# Designing a helical minibinder against an 8-oxo-dGTP diphosphatase

A proline set in a strand, just after a glycine, was the landmark of this site on the 8-oxo-dGTP diphosphatase from Thermoactinomycetaceae. Around it lay hydrophobic strand residues, several loops and a helix bearing two arginines. The starting binder, 81 residues long, laid its second and third helices across this surface.

Target sequence: MKKPYKIAAKAIIFEGDRVLVLRKSKAERSAKDTHGWDFPGGGLEPSEPLMDALYREVKEETGLQIKVVGPAYIYDDIQDEKHLIIIKFACQNPVGEVKLSAEHDNFYWTELGELDQAPYPEWMKEEIRRAHRIYMQ

Starting binder: MEDKEELEKLEKLLEEIIKVLKKAEEKYEKNKKDDKNNYKRIYVKMMYELLKILDKYRDEDEEIVEVIFEVFELLEKIFLK

Here is the predicted structure of the unmutated complex.
């Protein structure tokens, strides 16, 4: 039996030579047994345009306003109750100060020149590199 | 299982996707000699057009989301490796 699709939009936010990475809260990390590194973003509401959802989720989770540059990565994640499709966007020109929602308990502006040494999973580093390669050069 | 109305919606979706792919092919053929930057630009344009199609149709039938996602994956494999 086919699982229902859900769509999520995530933002890879650049400010100059830095990229924003979030850390999921301790409760979220414990429940999922995961490293907890994340990009801001979330699921689309019914009838909500995808770009509006991205702006809304980034504002809710980080307090930032951002400019979307373009889509950089898409993949799926088949879960027990749903087939999640995630579209990740390169973004720039963040305005405001980061103020996290309850889903995240820390944030880092990571220098791109130091990305290789960052504690992030390799797939996350590759997604950041792809977004930067396509849109920031 | 599906009624006539659902088949007509799917046909419209496929026509819109085919238009996007044909525009991409035409632009690619015109710009073969200036390949690297044109490749990225063509990819970006196609992805934005597919996003518009996704927004237009996703609330009408969740099966349409699957079709659009498969097109996204195909374009990524063709253009970005």
């Amino acid at each position: 039996m086919k699982k229902p699709y859900k769509i999520a939009a995530k933002a890879i936010i650049f400010e100059g030579d830095r990229v924003l990475v979030l850390r999921k809260s301790k409760a979220e990390r414990s429940a999922k047994d995961t490293h907890g590194w994340d990009f801001p973003g979330g699921g689309l509401e019914p009838s909500e345009p995808l770009m509006d959802a991205l702006y809304r989720e980034v504002k809710e989770e980080t307090g930032l306003q951002i400019k979307v540059v373009g889509p950089a990565y898409i993949y799926d994640d088949i879960q027990d109750e749903k087939h999640l499709i995630i579209i990740k966007f390169a973004c720039q020109n963040p305005v405001g100060e980061v103020k996290l929602s309850a889903e995240h308990d820390n944030f880092y502006w990571t220098e791109l020149g130091e990305l290789d040494q960052a504690p992030y999973p390799e797939w996350m580093k590759e997604e950041i590199r792809r977004a930067h390669r396509i849109y920031m050069q | 299982m599906e009624d006539k109305e659902e088949l007509e919606k799917l046909e419209k979706l496929l026509e819109e996707i085919i238009k996007v792919l044909k525009k991409a092919e035409e632009k690619y053929e015109k710009n073969k000699k200036d390949d690297k930057n044109n490749y990225k630009r063509i990819y970006v344009k196609m992805m934005y057009e597919l996003l518009k199609i996704l927004d237009k149709y996703r609330d009408e039938d969740e099966e349409i989301v699957e079709v659009i996602f498969e097109v996204f994956e195909l374009l990524e494999k063709i253009f970005l490796k």

Every structure and outcome here was computed, and nothing was measured at the bench. A script chose the mutations, and each trial was compared with the parent sequence, meaning the best design up to that point. Target residues are labelled as such, and all others belong to the binder.

## Trial 1: K36E

K36E was computed to be about neutral, so the parent sequence stayed. Position 36, in helix 2, made no steady contact with the target as either lysine or glutamate, which probably explains why reversing its charge mattered so little.

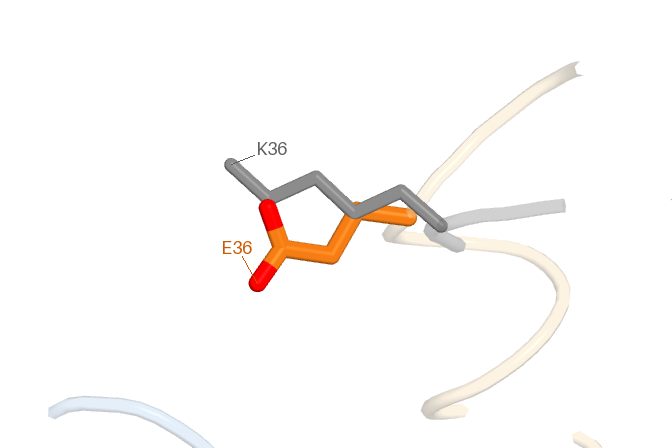
K36E, with no target residue near enough to draw; close-ups show the old side chain in gray, the new one in orange and target residues in blue. The close-ups each come from a single predicted structure, whose polar contacts are dashed; only those that persist from model to model count as bonds in the text.

## Trial 2: L51T

By the model, L51T was about as likely to bind as the parent sequence, and it was not kept. L51 in helix 2 had packed against target P71 and F89, a natural setting for leucine. The smaller, more polar threonine variant could not be placed reliably on the target, so the tie was weak evidence that this position tolerates change.

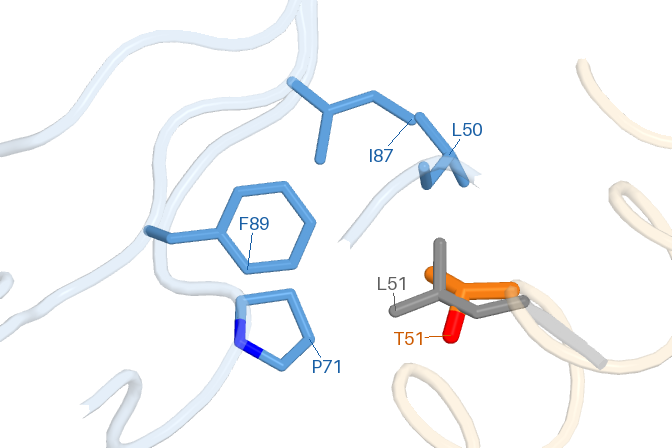
L51T with target L50, P71, I87 and F89.

## Trial 3: L54F, D55L, E76D

Together, L54F, D55L and E76D were expected to hurt and were dropped. In helix 2, L54 had touched target I7, while D55 lay against target P49 and L50 and hydrogen-bonded to the latter's backbone. In helix 3, E76 had formed a salt bridge with target R130.

The variant's pose was uncertain. Leucine cannot replace an aspartate's side-chain hydrogen bond, phenylalanine needs more room and aspartate reaches less far than glutamate, but any of these could have been responsible.

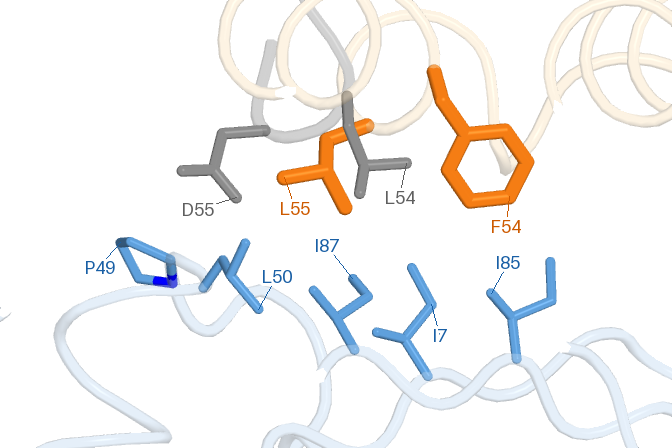
D55L and L54F with target I7, P49, L50, I85 and I87.

## Trial 4: L80Q

L80Q made little computed difference, and leucine stayed. Near the end of helix 3, L80 had packed against target R130 and I134. Glutamine retained only R130, and V44 lost its contact with target Y135. Those contacts apparently contributed little at this stage.

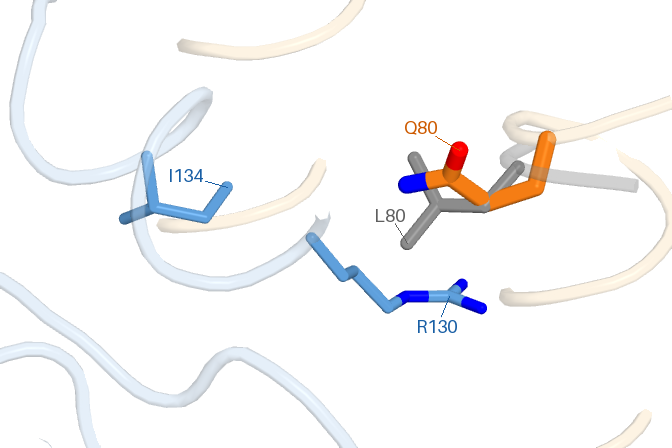
L80Q with target R130 and I134.

## Trial 5: R58D, F69I, E76L

The combination of R58D, F69I and E76L was less likely to bind, by the model, and was set aside. R58, in the loop after helix 2, had rested on target L44 and hydrogen-bonded to the backbone of target E48. F69 in helix 3 had covered target I74, Y75, D76 and I85, and E76 had paired with target R130.

No dependable pose emerged. Plausible costs included placing an acid near the target's glutamates, shrinking a broad aromatic contact and leaving the target arginine without a polar partner.

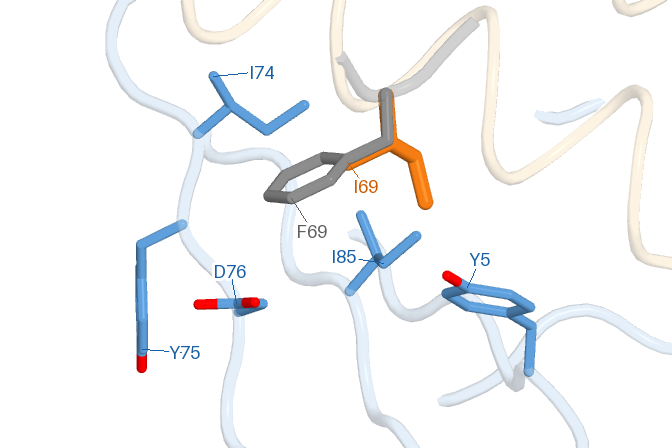
F69I, with the variant laid onto the earlier design's pose, beside target Y5, I74, Y75, D76 and I85.

## Trial 6: F72M

F72M was computed to be favorable and entered the parent sequence. Both side chains packed against target I74 from helix 3, while V44 shifted from target Y135 to G70. Flexible methionine may have fitted the branched isoleucine better than a rigid ring did, although the contacts alone did not establish that.

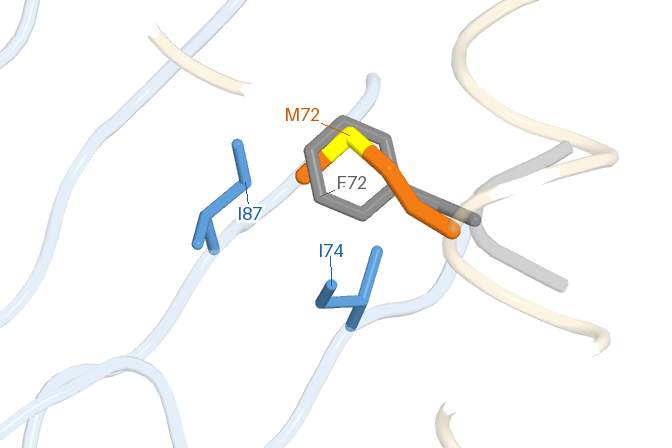
F72M with target I74 and I87.

## Trial 7: E62K, E66N, K81R

Adding E62K, E66N and K81R was expected to hurt, so none was retained. Early in helix 3, E62 had packed against target P4 and Y5, and E66 had touched target Y5 while forming a salt bridge with target K2. The terminal K81 only grazed target R130.

The model could not settle on a placement for this variant. Removing two acids and adding a lysine near the target's lysine-rich N-terminus may have been electrostatically costly.

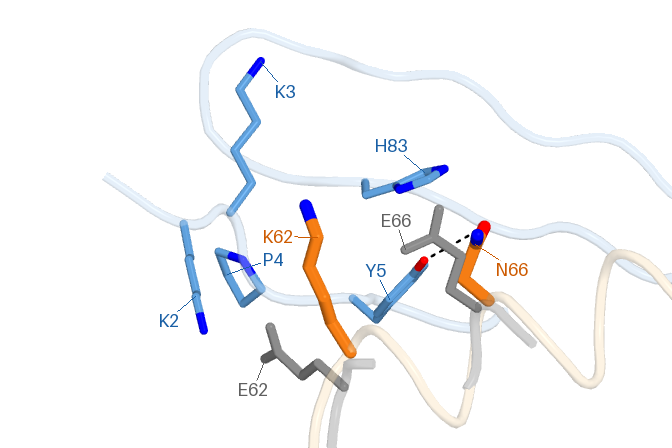
E62K and E66N with target K2, K3, P4, Y5 and H83.

## Trial 8: V44P, R58Y, K81R

V44P with R58Y and K81R was computed to be strongly unfavorable and was discarded. V44 had sat against target G70, R58 had reached target I7, L44 and the E48 backbone, and K81 had brushed target R130.

Proline lacks the backbone NH that a helix needs, so disruption of helix 2 was a reasonable suspect. With three mutations and no trustworthy pose, however, the loss of the arginine could not be ruled out.

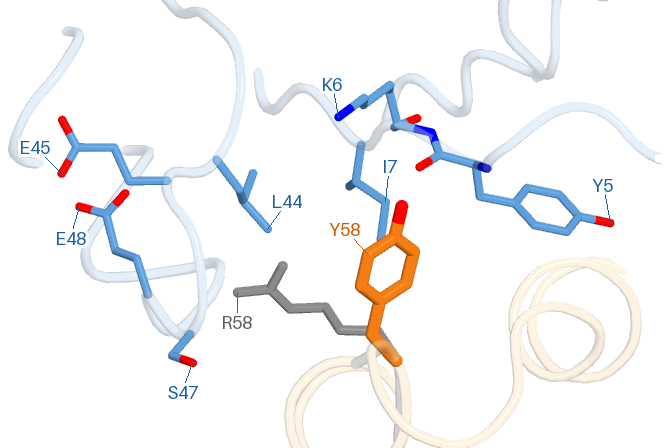
R58Y, with the variant laid onto the earlier design's pose, beside target Y5, K6, I7, L44, E45, S47 and E48.

## Trial 9: E63D, F69H, E76R

E63D, F69H and E76R, all in helix 3, made binding less likely by the model and were not carried forward. E63 had formed a salt bridge with target K2, and F69 had spanned target I74 to D76 along with I85. E76 had engaged both target R130 and the target I74 backbone.

The new arrangement was unresolved. Histidine is a more polar cover for two isoleucines, and arginine at 76 would face another positive charge, but neither effect was isolated.

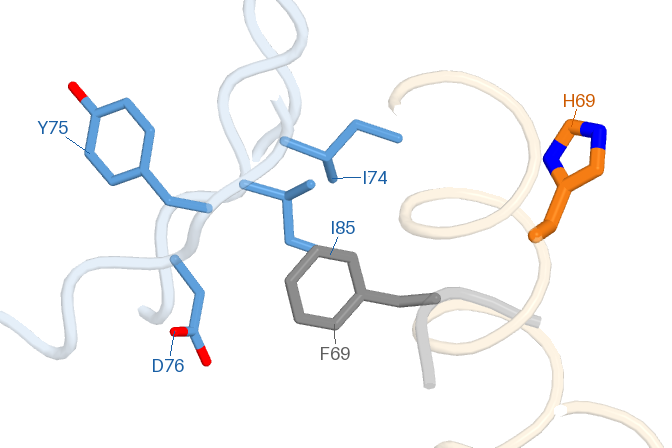
F69H, with the variant laid onto the earlier design's pose, beside target I74, Y75, D76 and I85.

## Trial 10: E76Q

E76Q was expected to help, and it joined the parent sequence. Glutamine gave up the salt bridge with target R130, kept the hydrogen bond to the target I74 backbone and added packing against target Y73 and I74. V44 lost its contact with target G70.

The salt bridge was evidently dispensable. A neutral amide can both donate and accept hydrogen bonds and is cheaper to bury than a carboxylate, which may have suited this spot against the strand.

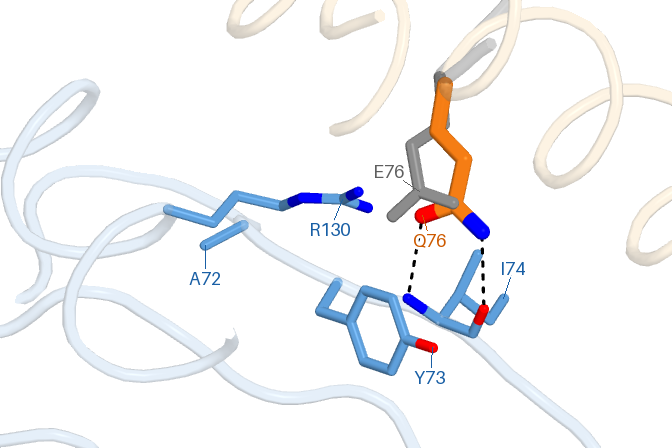
E76Q with target A72, Y73, I74 and R130.

## Trial 11: F79Y

The computed effect of F79Y was negligible, leaving the parent sequence unchanged. Neither ring at this helix 3 position contacted the target steadily, so the added hydroxyl had no evident partner. Elsewhere, D59 lost its hydrogen bond to the backbone of target S47.

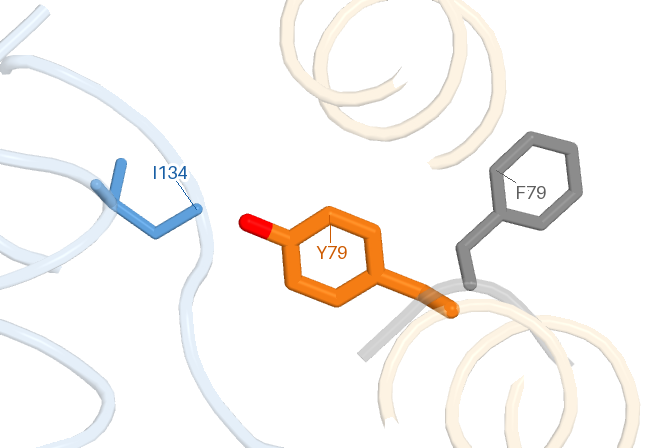
F79Y with target I134.

## Trial 12: M47Q

M47Q was expected neither to help nor to hurt, and methionine remained. Both side chains packed against target P71 from helix 2, perhaps because they have similar reach. New contacts appeared between N37 and target Q137, Y43 and the target P71 backbone, and V44 and target G70, yet brought no overall gain.

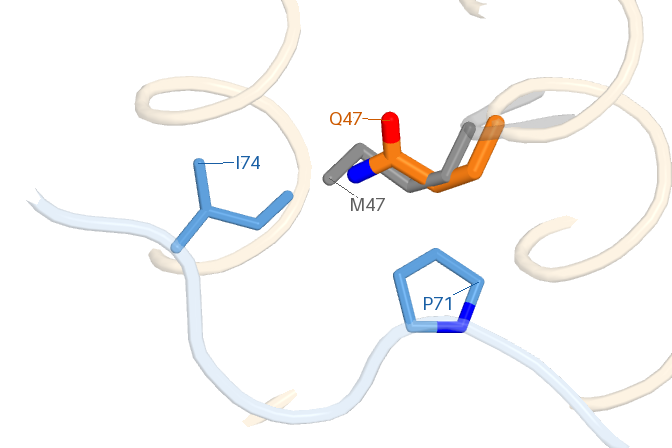
M47Q with target P71 and I74.

## Trial 13: K36E, V44L, E62D

With K36E, V44L and E62D, the design was more likely to bind, by the model, and all three were kept. V44 had touched target I134, whereas leucine reached both I134 and G70. Position 62 still packed against target Y5, and position 36 still had no steady partner.

K40, Y43 and Y48 gained hydrogen bonds to the target backbone at R133, P71 and V69, respectively, while D59 lost one to target S47. Leucine's extra reach and greater helix propensity could explain the gain, and K36E alone had been neutral earlier, but V44L was never separated from E62D.

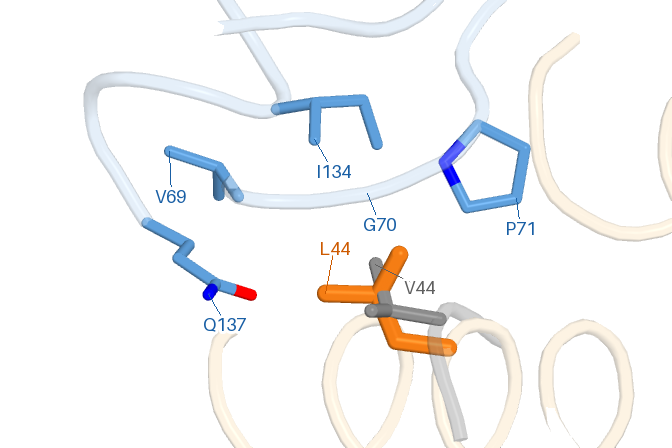
V44L with target V69, G70, P71, I134 and Q137.

## Trial 14: L80F

L80F proved favorable in the computation and was adopted. Leucine had by now been packing against target A72, R130 and I134, and phenylalanine added target R133. F79 also gained contact with target I134, and K40 packed there too, moving its hydrogen bond from the target R133 backbone to that of I134.

An aromatic face can lie against arginine side chains as well as hydrophobic ones. Since glutamine had tied with leucine earlier, the benefit probably came from the ring's broader coverage.

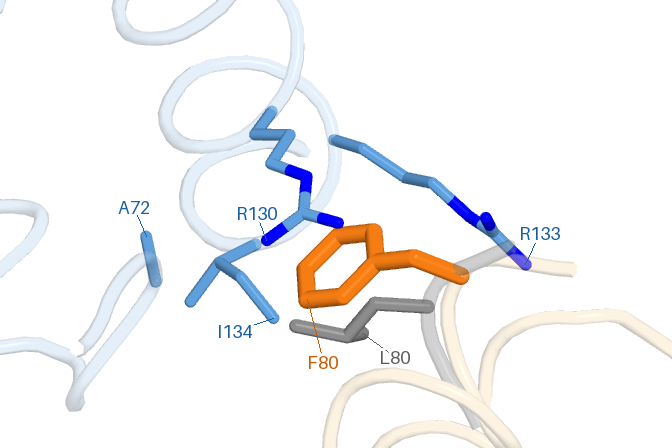
L80F with target A72, R130, R133 and I134.

## Trial 15: L44F

L44F was expected to hurt badly, so the binder kept its leucine. That side chain had fitted against target G70 and I134, but phenylalanine contacted target Y135 instead. K40 lost a hydrogen bond to the target M136 backbone, and Y43 lost both its bond to the target P71 backbone and its packing on target I134. The ring was probably too bulky for the space and displaced its neighbors.

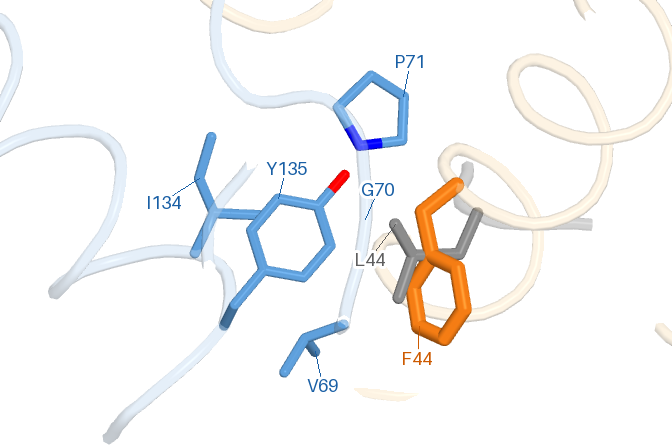
L44F with target V69, G70, P71, I134 and Y135.

## Trial 16: I18K, D59G, F79Y

I18K, D59G and F79Y were computed to be favorable as a set and were retained. Position 18 in helix 1 had no steady target contact before or after. In the loop, glycine gave up D59's hydrogen bond to the target S47 backbone. Y79 did what F79 had been doing, packing against target R133 and I134 and hydrogen-bonding to R133 through its own backbone.

These contacts did not explain the gain. Glycine may have eased the turn between helices, and F79Y might have mattered more now that the position touched the target, but neither idea was tested separately.

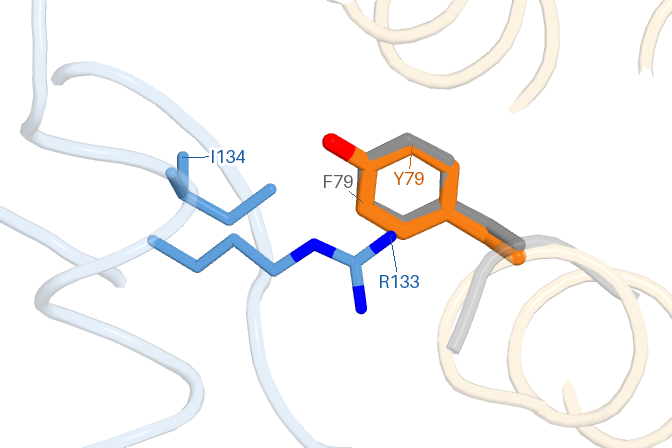
F79Y with target R133 and I134.

## The final design

The best design came from trial 16 and carried I18K, K36E, V44L, D59G, E62D, F72M, E76Q, F79Y and L80F. By the model, it was far more likely to bind than the starting binder, and its interface was predicted with confidence.

Final binder: MEDKEELEKLEKLLEEIKKVLKKAEEKYEKNKKDDENNYKRIYLKMMYELLKILDKYRGEDDEIVEVIFEVMELLQKIYFK

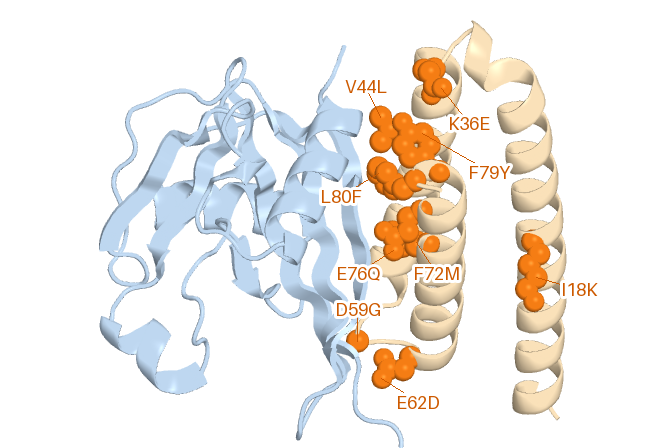
The final complex, with the target in pale blue, the binder in pale orange and side chains that differ from the start as orange spheres.

## What this target wants from a binder

The predictions favored a medium-sized aliphatic residue at binder position 44, against target G70 and I134. Around it, M47, Y48 and L51 covered target P71, while K40, Y43 and Y48 hydrogen-bonded to the target backbone. On helix 3, the clearest preferences came from single mutations: flexible methionine at 72 and neutral glutamine at 76, both against target I74, and phenylalanine at 80 against target A72, R130, R133 and I134.

The modelled interface also used F69 on the hydrophobic strand surface, D55 and R58 against the backbone of target L50 and E48, and acids at 62 and 66 near the target's N-terminus. Removing these features was unfavorable only in combinations, so the case for keeping each is less certain.

The predictions argued most clearly against phenylalanine at 44. More tentatively, they disfavored proline there and positive charges facing the target's N-terminal lysines or R130.